# Substitutions in a nanobody designed against methylglyoxal synthase

The target is methylglyoxal synthase from Pseudoalteromonas translucida.

Target sequence: MDQKIQSLPAKKNIALVAHDGKKAALKLWCIKHLNALSEHTLYATGTTGHLINKTTGLDVIQLLSGPMGGDQQLGAKIAEHEIHMLVFFWDPLASQPHDPDVKALLRLAAVWNIPVACNEVSADMLLSSPLMNVELERTLPDYEKYLATRQIDI

Starting nanobody: EVQLVESGGGLVQAGGSLRLSCAASGFTFKHEEYGWYRQAPGKQRVVVASIEDEDGKVYPDSVKGRFTISRDNAKNTVYLQMNSLKPEDTAVYYCAKFEDDDDGEDHWGQGTQVTVSS

Predicted starting complex, target first:
Amino acid sequence: MDQKIQSLPAKKNIALVAHDGKKAALKLWCIKHLNALSEHTLYATGTTGHLINKTTGLDVIQLLSGPMGGDQQLGAKIAEHEIHMLVFFWDPLASQPHDPDVKALLRLAAVWNIPVACNEVSADMLLSSPLMNVELERTLPDYEKYLATRQIDI
Amino acid sequence: EVQLVESGGGLVQAGGSLRLSCAASGFTFKHEEYGWYRQAPGKQRVVVASIEDEDGKVYPDSVKGRFTISRDNAKNTVYLQMNSLKPEDTAVYYCAKFEDDDDGEDHWGQGTQVTVSS
């Protein structure tokens, strides 16, 4: 599979996701980083987006709730280059060992090569990086070139 | 009925201090989350301090170390101590109370103006 270079913009579209047991931690993290996050465009799944908006005043684009397909909406936006960073505070101590939405989102973030943080310390490091507010090159799979070099009819 | 009334705003020189008060009435004081918010002209209202209990205080980094939220449960009052004030702190400051569940209504005060002159 050939690869191509694409830039992540300086002003990033950041997805904010949390399991129920981690929503408070994500809220507190957003309060701490209010100014840094206000430099970017924020997306969140339904109830998480409402919580962050009402408690911080940050403008948050609300996706559907997780049960209604919000993580699938988010995955599509990652693949379509509309999401540039994922902050996903998932709960490893939950009683549900199978969480395909967690694995699906993390896999897409890896495939499409976007920064990901799954805990407060990593998210702090990402926001504090000198790379956070600059245009950043990323290597992507070149699916257009791959499909165009195949000799397949429509 | 739940009412929140802010007081303590005013004009202050840069580097000065102000203490805002938010008197809460109309309910039995419960374990609730309170916050101070500010809205500068032409900007959206944003959080500057949040308190759940004495150990549950959080601040945006831009005001951390300068602003301190506190509560007096005996007086049903939330405070915001603002030190080392800067002209960019000029805003209307609001007190708010949030319900724990999604169906509860949030309550806001009327706001108090803080103006920091250079």

All structures and binding effects described here come from computation, not experiment.

1. The first variant is Y59M+D106G, with residues numbered sequentially along each chain. The binder's Tyr59, in CDR2, grazes target Ile31 and Lys32, while Asp106 in CDR3 forms a salt bridge with target Lys54. Predicted binding is far weaker, so the starting design stays. The variant cannot be placed reliably on the target. Losing an aromatic ring or adding a flexible glycine might unsettle the binding surface, but the two effects cannot be separated.

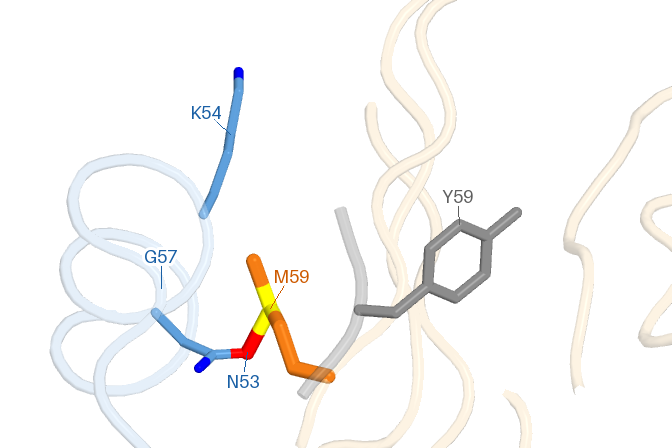
Y59M with target Asn53, Lys54 and Gly57, the earlier binder overlaid on the variant; old side chains are gray, new ones orange and target residues blue. Each close-up shows one of several predicted models, with close polar atoms joined by dashes; only those that persist from model to model count as bonds in the text.

2. K57T+D103L+G104A changes one CDR2 residue and two in CDR3, none in steady contact with the target. The result is much weaker predicted binding, and the starting design is kept. The new residues make no steady contact either. Elsewhere the binder gains hydrogen bonds to target His50 and Lys54 and packing on Thr55, but loses packing on Lys32, Leu34 and Lys54. This exchange does not readily explain so large a drop.

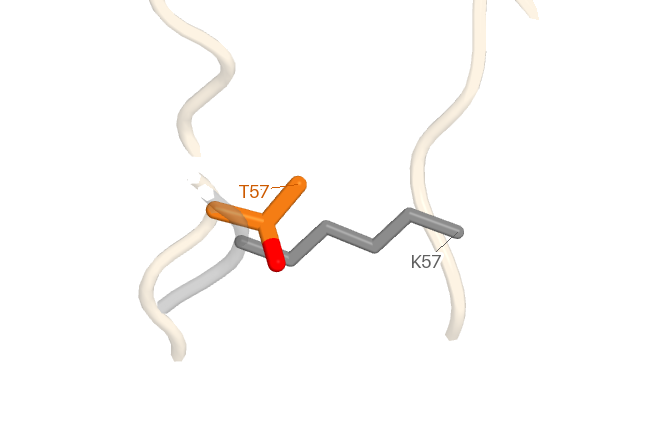
K57T, with no target residue near enough to draw.

3. D103L+D106N replaces two CDR3 aspartates: Asp103, which has no steady partner, and Asp106, which pairs with target Lys54. Predicted binding is stronger, making this the best design so far. Asn106 hydrogen-bonds to the backbone of Lys54, as does framework Tyr37. The binder's backbone also bonds to target His50 at Asp102 and Leu103, and to Lys54 at Asp101. The loop probably sits better against this helix, outweighing the lost salt bridge, though neither substitution can be credited alone.

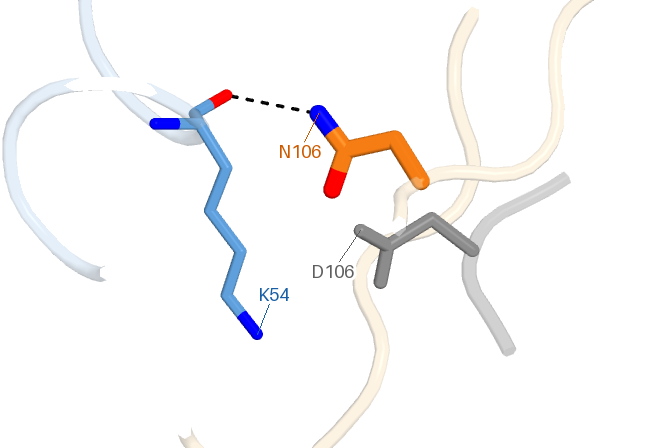
D106N beside target Lys54.

4. In G56Y+E105D, the binder's Gly56 (CDR2) starts without a steady contact and Glu105 (CDR3) only brushes target His50. Predicted binding is essentially unchanged, and the pair is not kept. Tyr56 rests on target Leu28, and new hydrogen bonds elsewhere reach target Asn35 and Asp59. These gains may be cancelled by losses, since binder Glu33 gives up its salt bridge to target Lys27 and Val47 its packing on target Leu34.

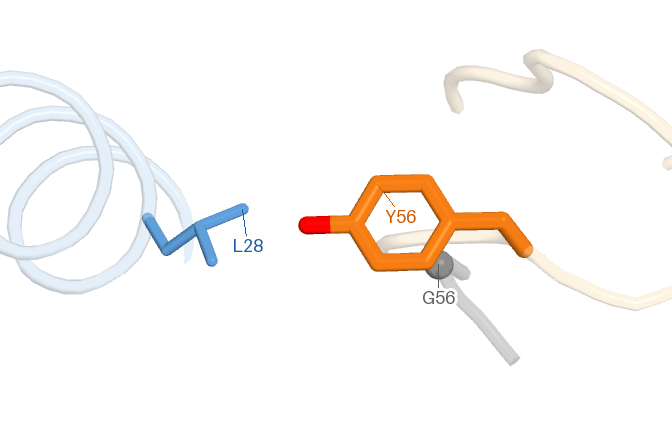
G56Y beside target Leu28.

5. Next comes K30S+F98I+G104A. Lys30 in CDR1 has no steady contact; in CDR3, Phe98 grazes target Lys54 and the Gly104 backbone hydrogen-bonds to target His50 and Lys54. The variant is predicted to bind more strongly, and all three substitutions carry forward. Ser30 remains free, Ile98 lightly touches target Lys54 and Thr55, and Ala104 keeps the Lys54 bond. Binder Leu103 now lies against His50. Alanine is less flexible than glycine and may steady the loop, but its effect is not isolated.

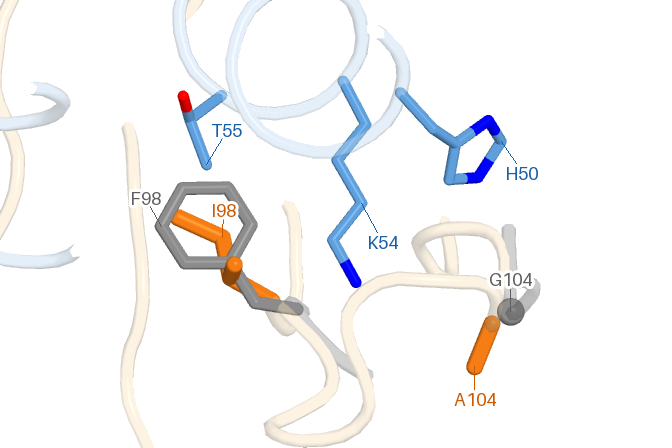
G104A and F98I with target His50, Lys54 and Thr55.

6. G56Y+K57T alters two CDR2 neighbors that lack steady target contacts. Predicted binding hardly moves, so the best design so far stands. Tyr56 again meets target Leu28, while Thr57 finds no partner. No other contact is lost this time, which suggests that the extra packing on Leu28 is worth little.

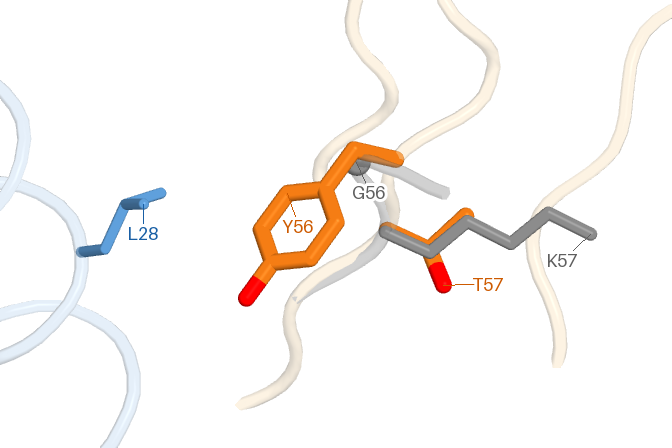
G56Y and K57T near target Leu28.

7. E52L+E105D replaces the binder's Glu52 (CDR2), which skims target Lys27, and Glu105, which now hydrogen-bonds to target His50. Slightly stronger predicted binding makes this the best design so far. Leu52 still only skims Lys27, and Asp105 has no steady contact. The contacts do not explain the small gain, although the lost hydrogen bond appears dispensable.

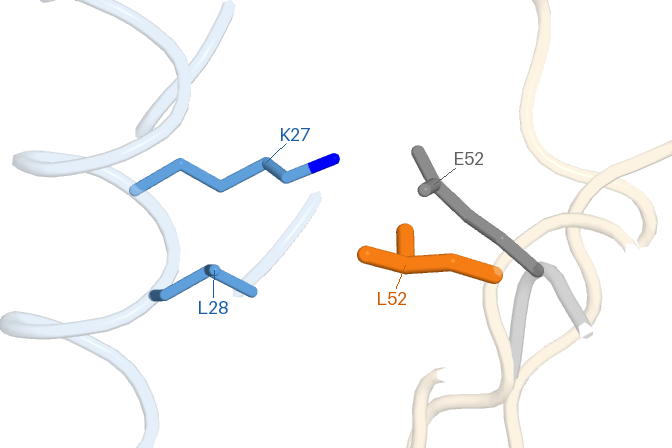
E52L with target Lys27 and Leu28.

8. L103Q+N106E acts on CDR3, where Leu103 lies against target Thr47 and His50 and Asn106 bonds to the backbone of target Lys54. Predicted binding becomes far weaker, and the variant is dropped. The nanobody docks differently, with Gln103 out of steady contact and Glu106 hydrogen-bonded to His50. Glutamine is more polar than leucine, and a charged glutamate side chain cannot donate a hydrogen bond as asparagine can, so either substitution might dislodge the loop.

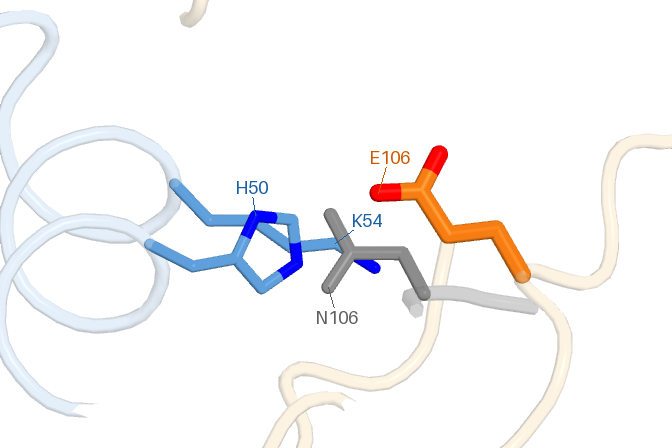
N106E with target His50 and Lys54, the earlier binder overlaid on the variant.

9. L52F+V58I+L103H involves three nonpolar binder residues: Leu52 grazes target Lys27, Val58 in CDR2 sits on Leu28 and Ile31, and Leu103 covers Thr47 and His50. Binding is predicted to be a little weaker, so nothing is adopted. Phe52 reaches Leu28 and Ile58 keeps the valine's partners, but His103 packs only against Thr47. Binder Asp102 also moves its packing from target Leu51 to Thr47. A subtly poorer CDR3 fit is one plausible cause.

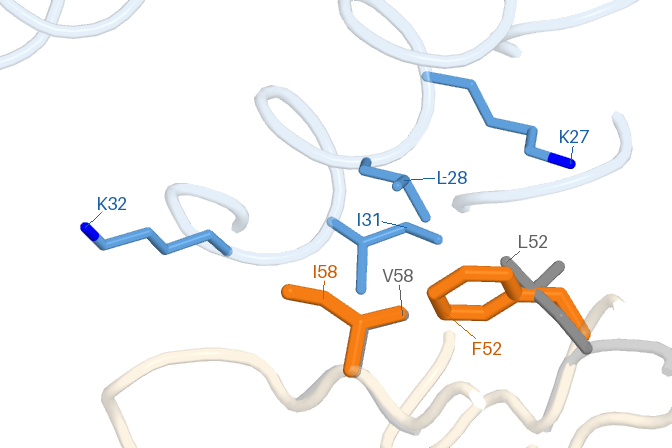
V58I and L52F with target Lys27, Leu28, Ile31 and Lys32.

10. G56Y+K57T returns, now on the design carrying Leu52 and Asp105, where binder Gly56 and Lys57 still lack steady contacts. Predicted binding stays about level, and the pair is left out. Tyr56 only brushes target Leu28 and Thr57 remains free, consistent with both positions being peripheral.

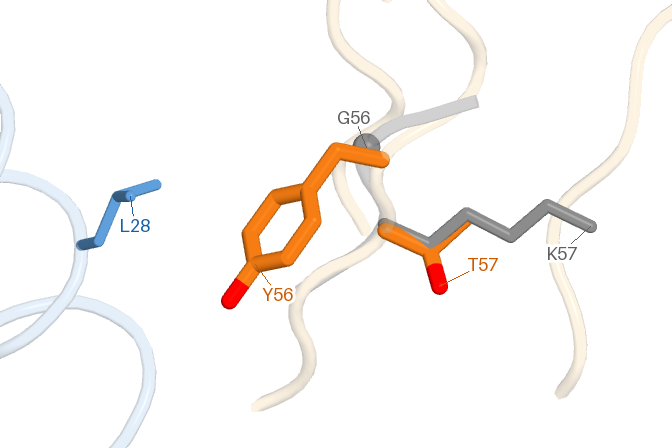
G56Y and K57T, shown with target Leu28.

11. E99D+D101E+N106W changes three CDR3 residues that hydrogen-bond to target Lys54. Glu99 and Asp101 use their own backbones, while Asn106 bonds to the lysine's backbone. This variant has far weaker predicted binding and is discarded. No dependable binding arrangement emerges. A bulky tryptophan or the altered lengths of the acidic side chains could disturb the loop's shape around Lys54.

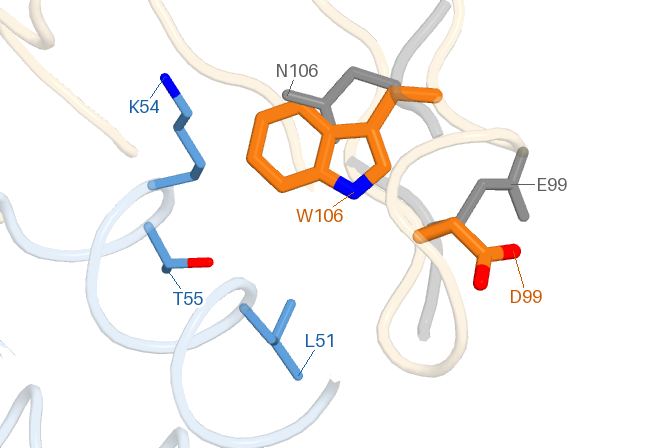
N106W and E99D with target Leu51, Lys54 and Thr55, the two binders superimposed.

12. S50R+L52Q alters CDR2, where Ser50 lightly touches target Ile31 and Leu52 grazes target Lys27. Predicted binding is weaker, leaving the best design so far in place. Gln52 has no steady contact, and Arg50 brings a positive charge close to Lys27. Binder Glu33 loses its salt bridge to that lysine, and Tyr37 and Glu99 lose their bonds to target Lys54. Charge repulsion is a likely contributor, apparently not offset by new framework contacts with target Gly57 and Asp59.

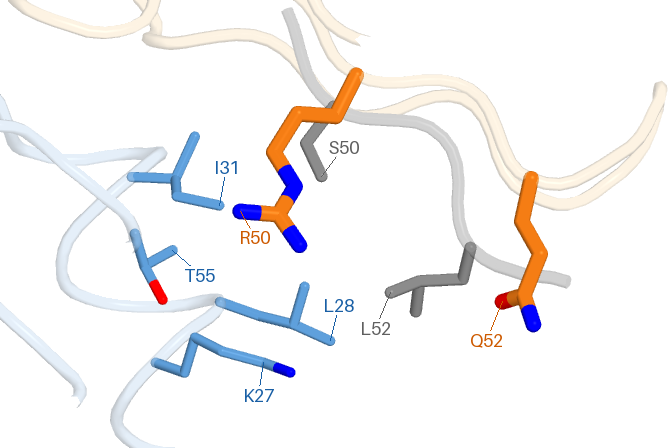
S50R and L52Q with target Lys27, Leu28, Ile31 and Thr55.

13. Y59W+D101G+D102Y spans CDR2 and CDR3. Tyr59 grazes target Ile31 and Lys32, the Asp101 backbone bonds to target Lys54, and Asp102 forms a salt bridge with target Lys23 while resting on Leu51. The prediction is for much weaker binding, so none is kept. The complex is too uncertain to assign contacts. The lost charge pair, a looser loop or the larger ring at position 59 could each be responsible.

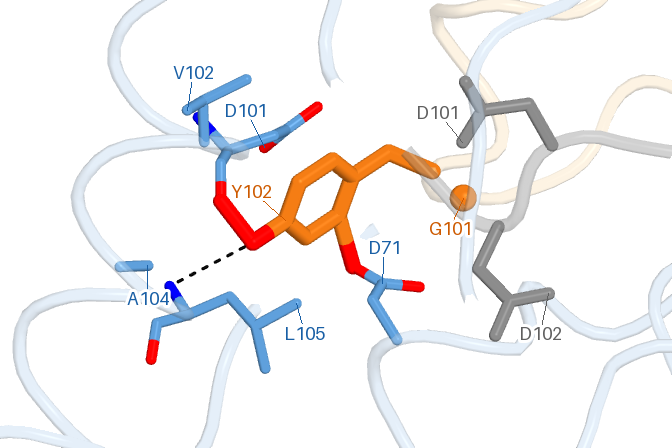
D102Y and D101G with target Asp71, Asp101, Val102, Ala104 and Leu105, the two binders superimposed.

14. In Y34M+L103V+A104E, the binder's Tyr34 (CDR1) has no steady contact, Leu103 lies on target Thr47 and His50, and the Ala104 backbone bonds to target Lys54. Predicted binding weakens sharply, and the variant is set aside. Glu104 keeps the backbone bond, but neither Met34 nor Val103 steadily touches the target. Binder Glu33 loses its salt bridge, and Tyr37 and Val47 lose packing on target Thr55 and Leu34, respectively. Valine may be too short for its site, and Tyr34 may support the binding surface indirectly.

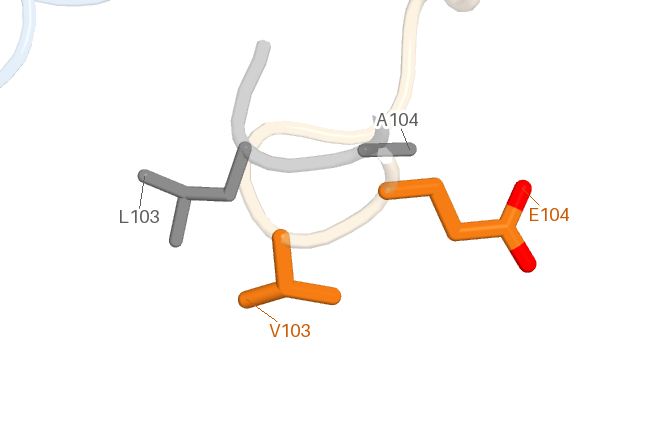
L103V and A104E with the two binders superimposed and no target residue near enough to draw.

15. S50F+N106D replaces binder Ser50, which brushes target Ile31, and Asn106, which bonds to the backbone of target Lys54. Predicted binding is about the same, and the best design so far is retained. Phe50 fits against target Ile31 and Thr55, Asp106 restores the Lys54 salt bridge, and binder Asp100 pairs with target Lys27. Losses may balance these gains: the binder's Asp102 no longer pairs with Lys23, Tyr37 loses its Lys54 bond, and Asp61 stops packing against Lys32.

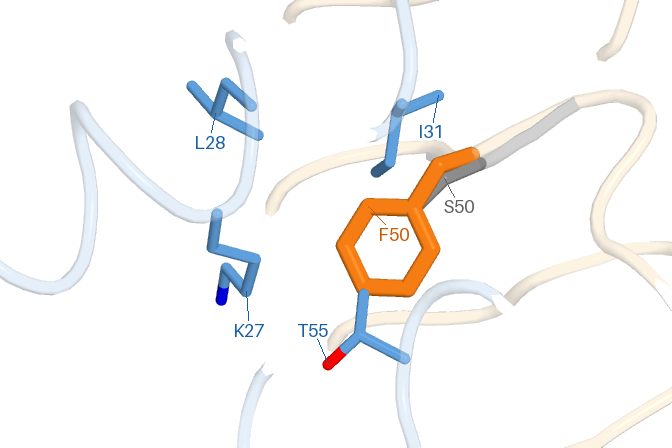
S50F with target Lys27, Leu28, Ile31 and Thr55.

The best design overall is variant 7, which carries K30S+E52L+F98I+D103L+G104A+E105D+D106N. Its predicted binding is far stronger than that of the starting nanobody, and its interface is modelled with confidence.

Final sequence: EVQLVESGGGLVQAGGSLRLSCAASGFTFSHEEYGWYRQAPGKQRVVVASILDEDGKVYPDSVKGRFTISRDNAKNTVYLQMNSLKPEDTAVYYCAKIEDDDLADNHWGQGTQVTVSS

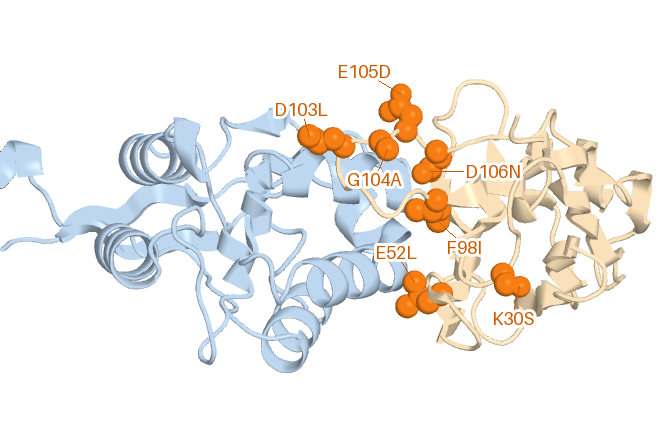
The final complex, with the target pale blue, the binder pale orange and side chains that differ from the start as orange spheres.

The predictions favor a binder that covers this mostly helical site with both framework and loops. Compact nonpolar side chains at binder Val46, Val47, Val58 and Pro60 together cover target Leu28, Ile31 and Leu34. Around them, the backbones of binder Val47 and Asp61 bond to those of target Thr56 and Lys32, and Gln44 bonds to the backbone of target Gly57. Binder Tyr37 supplies packing on target Thr55 and hydrogen bonds to the backbone of Lys54 and Thr55. Acidic residues at binder positions 33 and 102 pair with target Lys27 and Lys23, respectively.

In CDR3, the favored loop offers backbone hydrogen bonds to target Lys54 from positions 99, 101 and 104, and places Leu103 against target Thr47 and His50. Position 106 appears to suit a short polar side chain, either asparagine or aspartate. Context matters, since D103L and G104A belong to the final design yet also appear in variant 2, with its far weaker predicted binding.

The predictions argue against positive charge near target Lys27, against glycine, glutamate or tryptophan at binder position 106, and against replacing binder Tyr34, Tyr59 or Leu103. Each warning rests on variants with several substitutions, so the individual causes remain uncertain. Extra aromatic packing from binder positions 50, 52 or 56 brings no predicted gain in the combinations tried.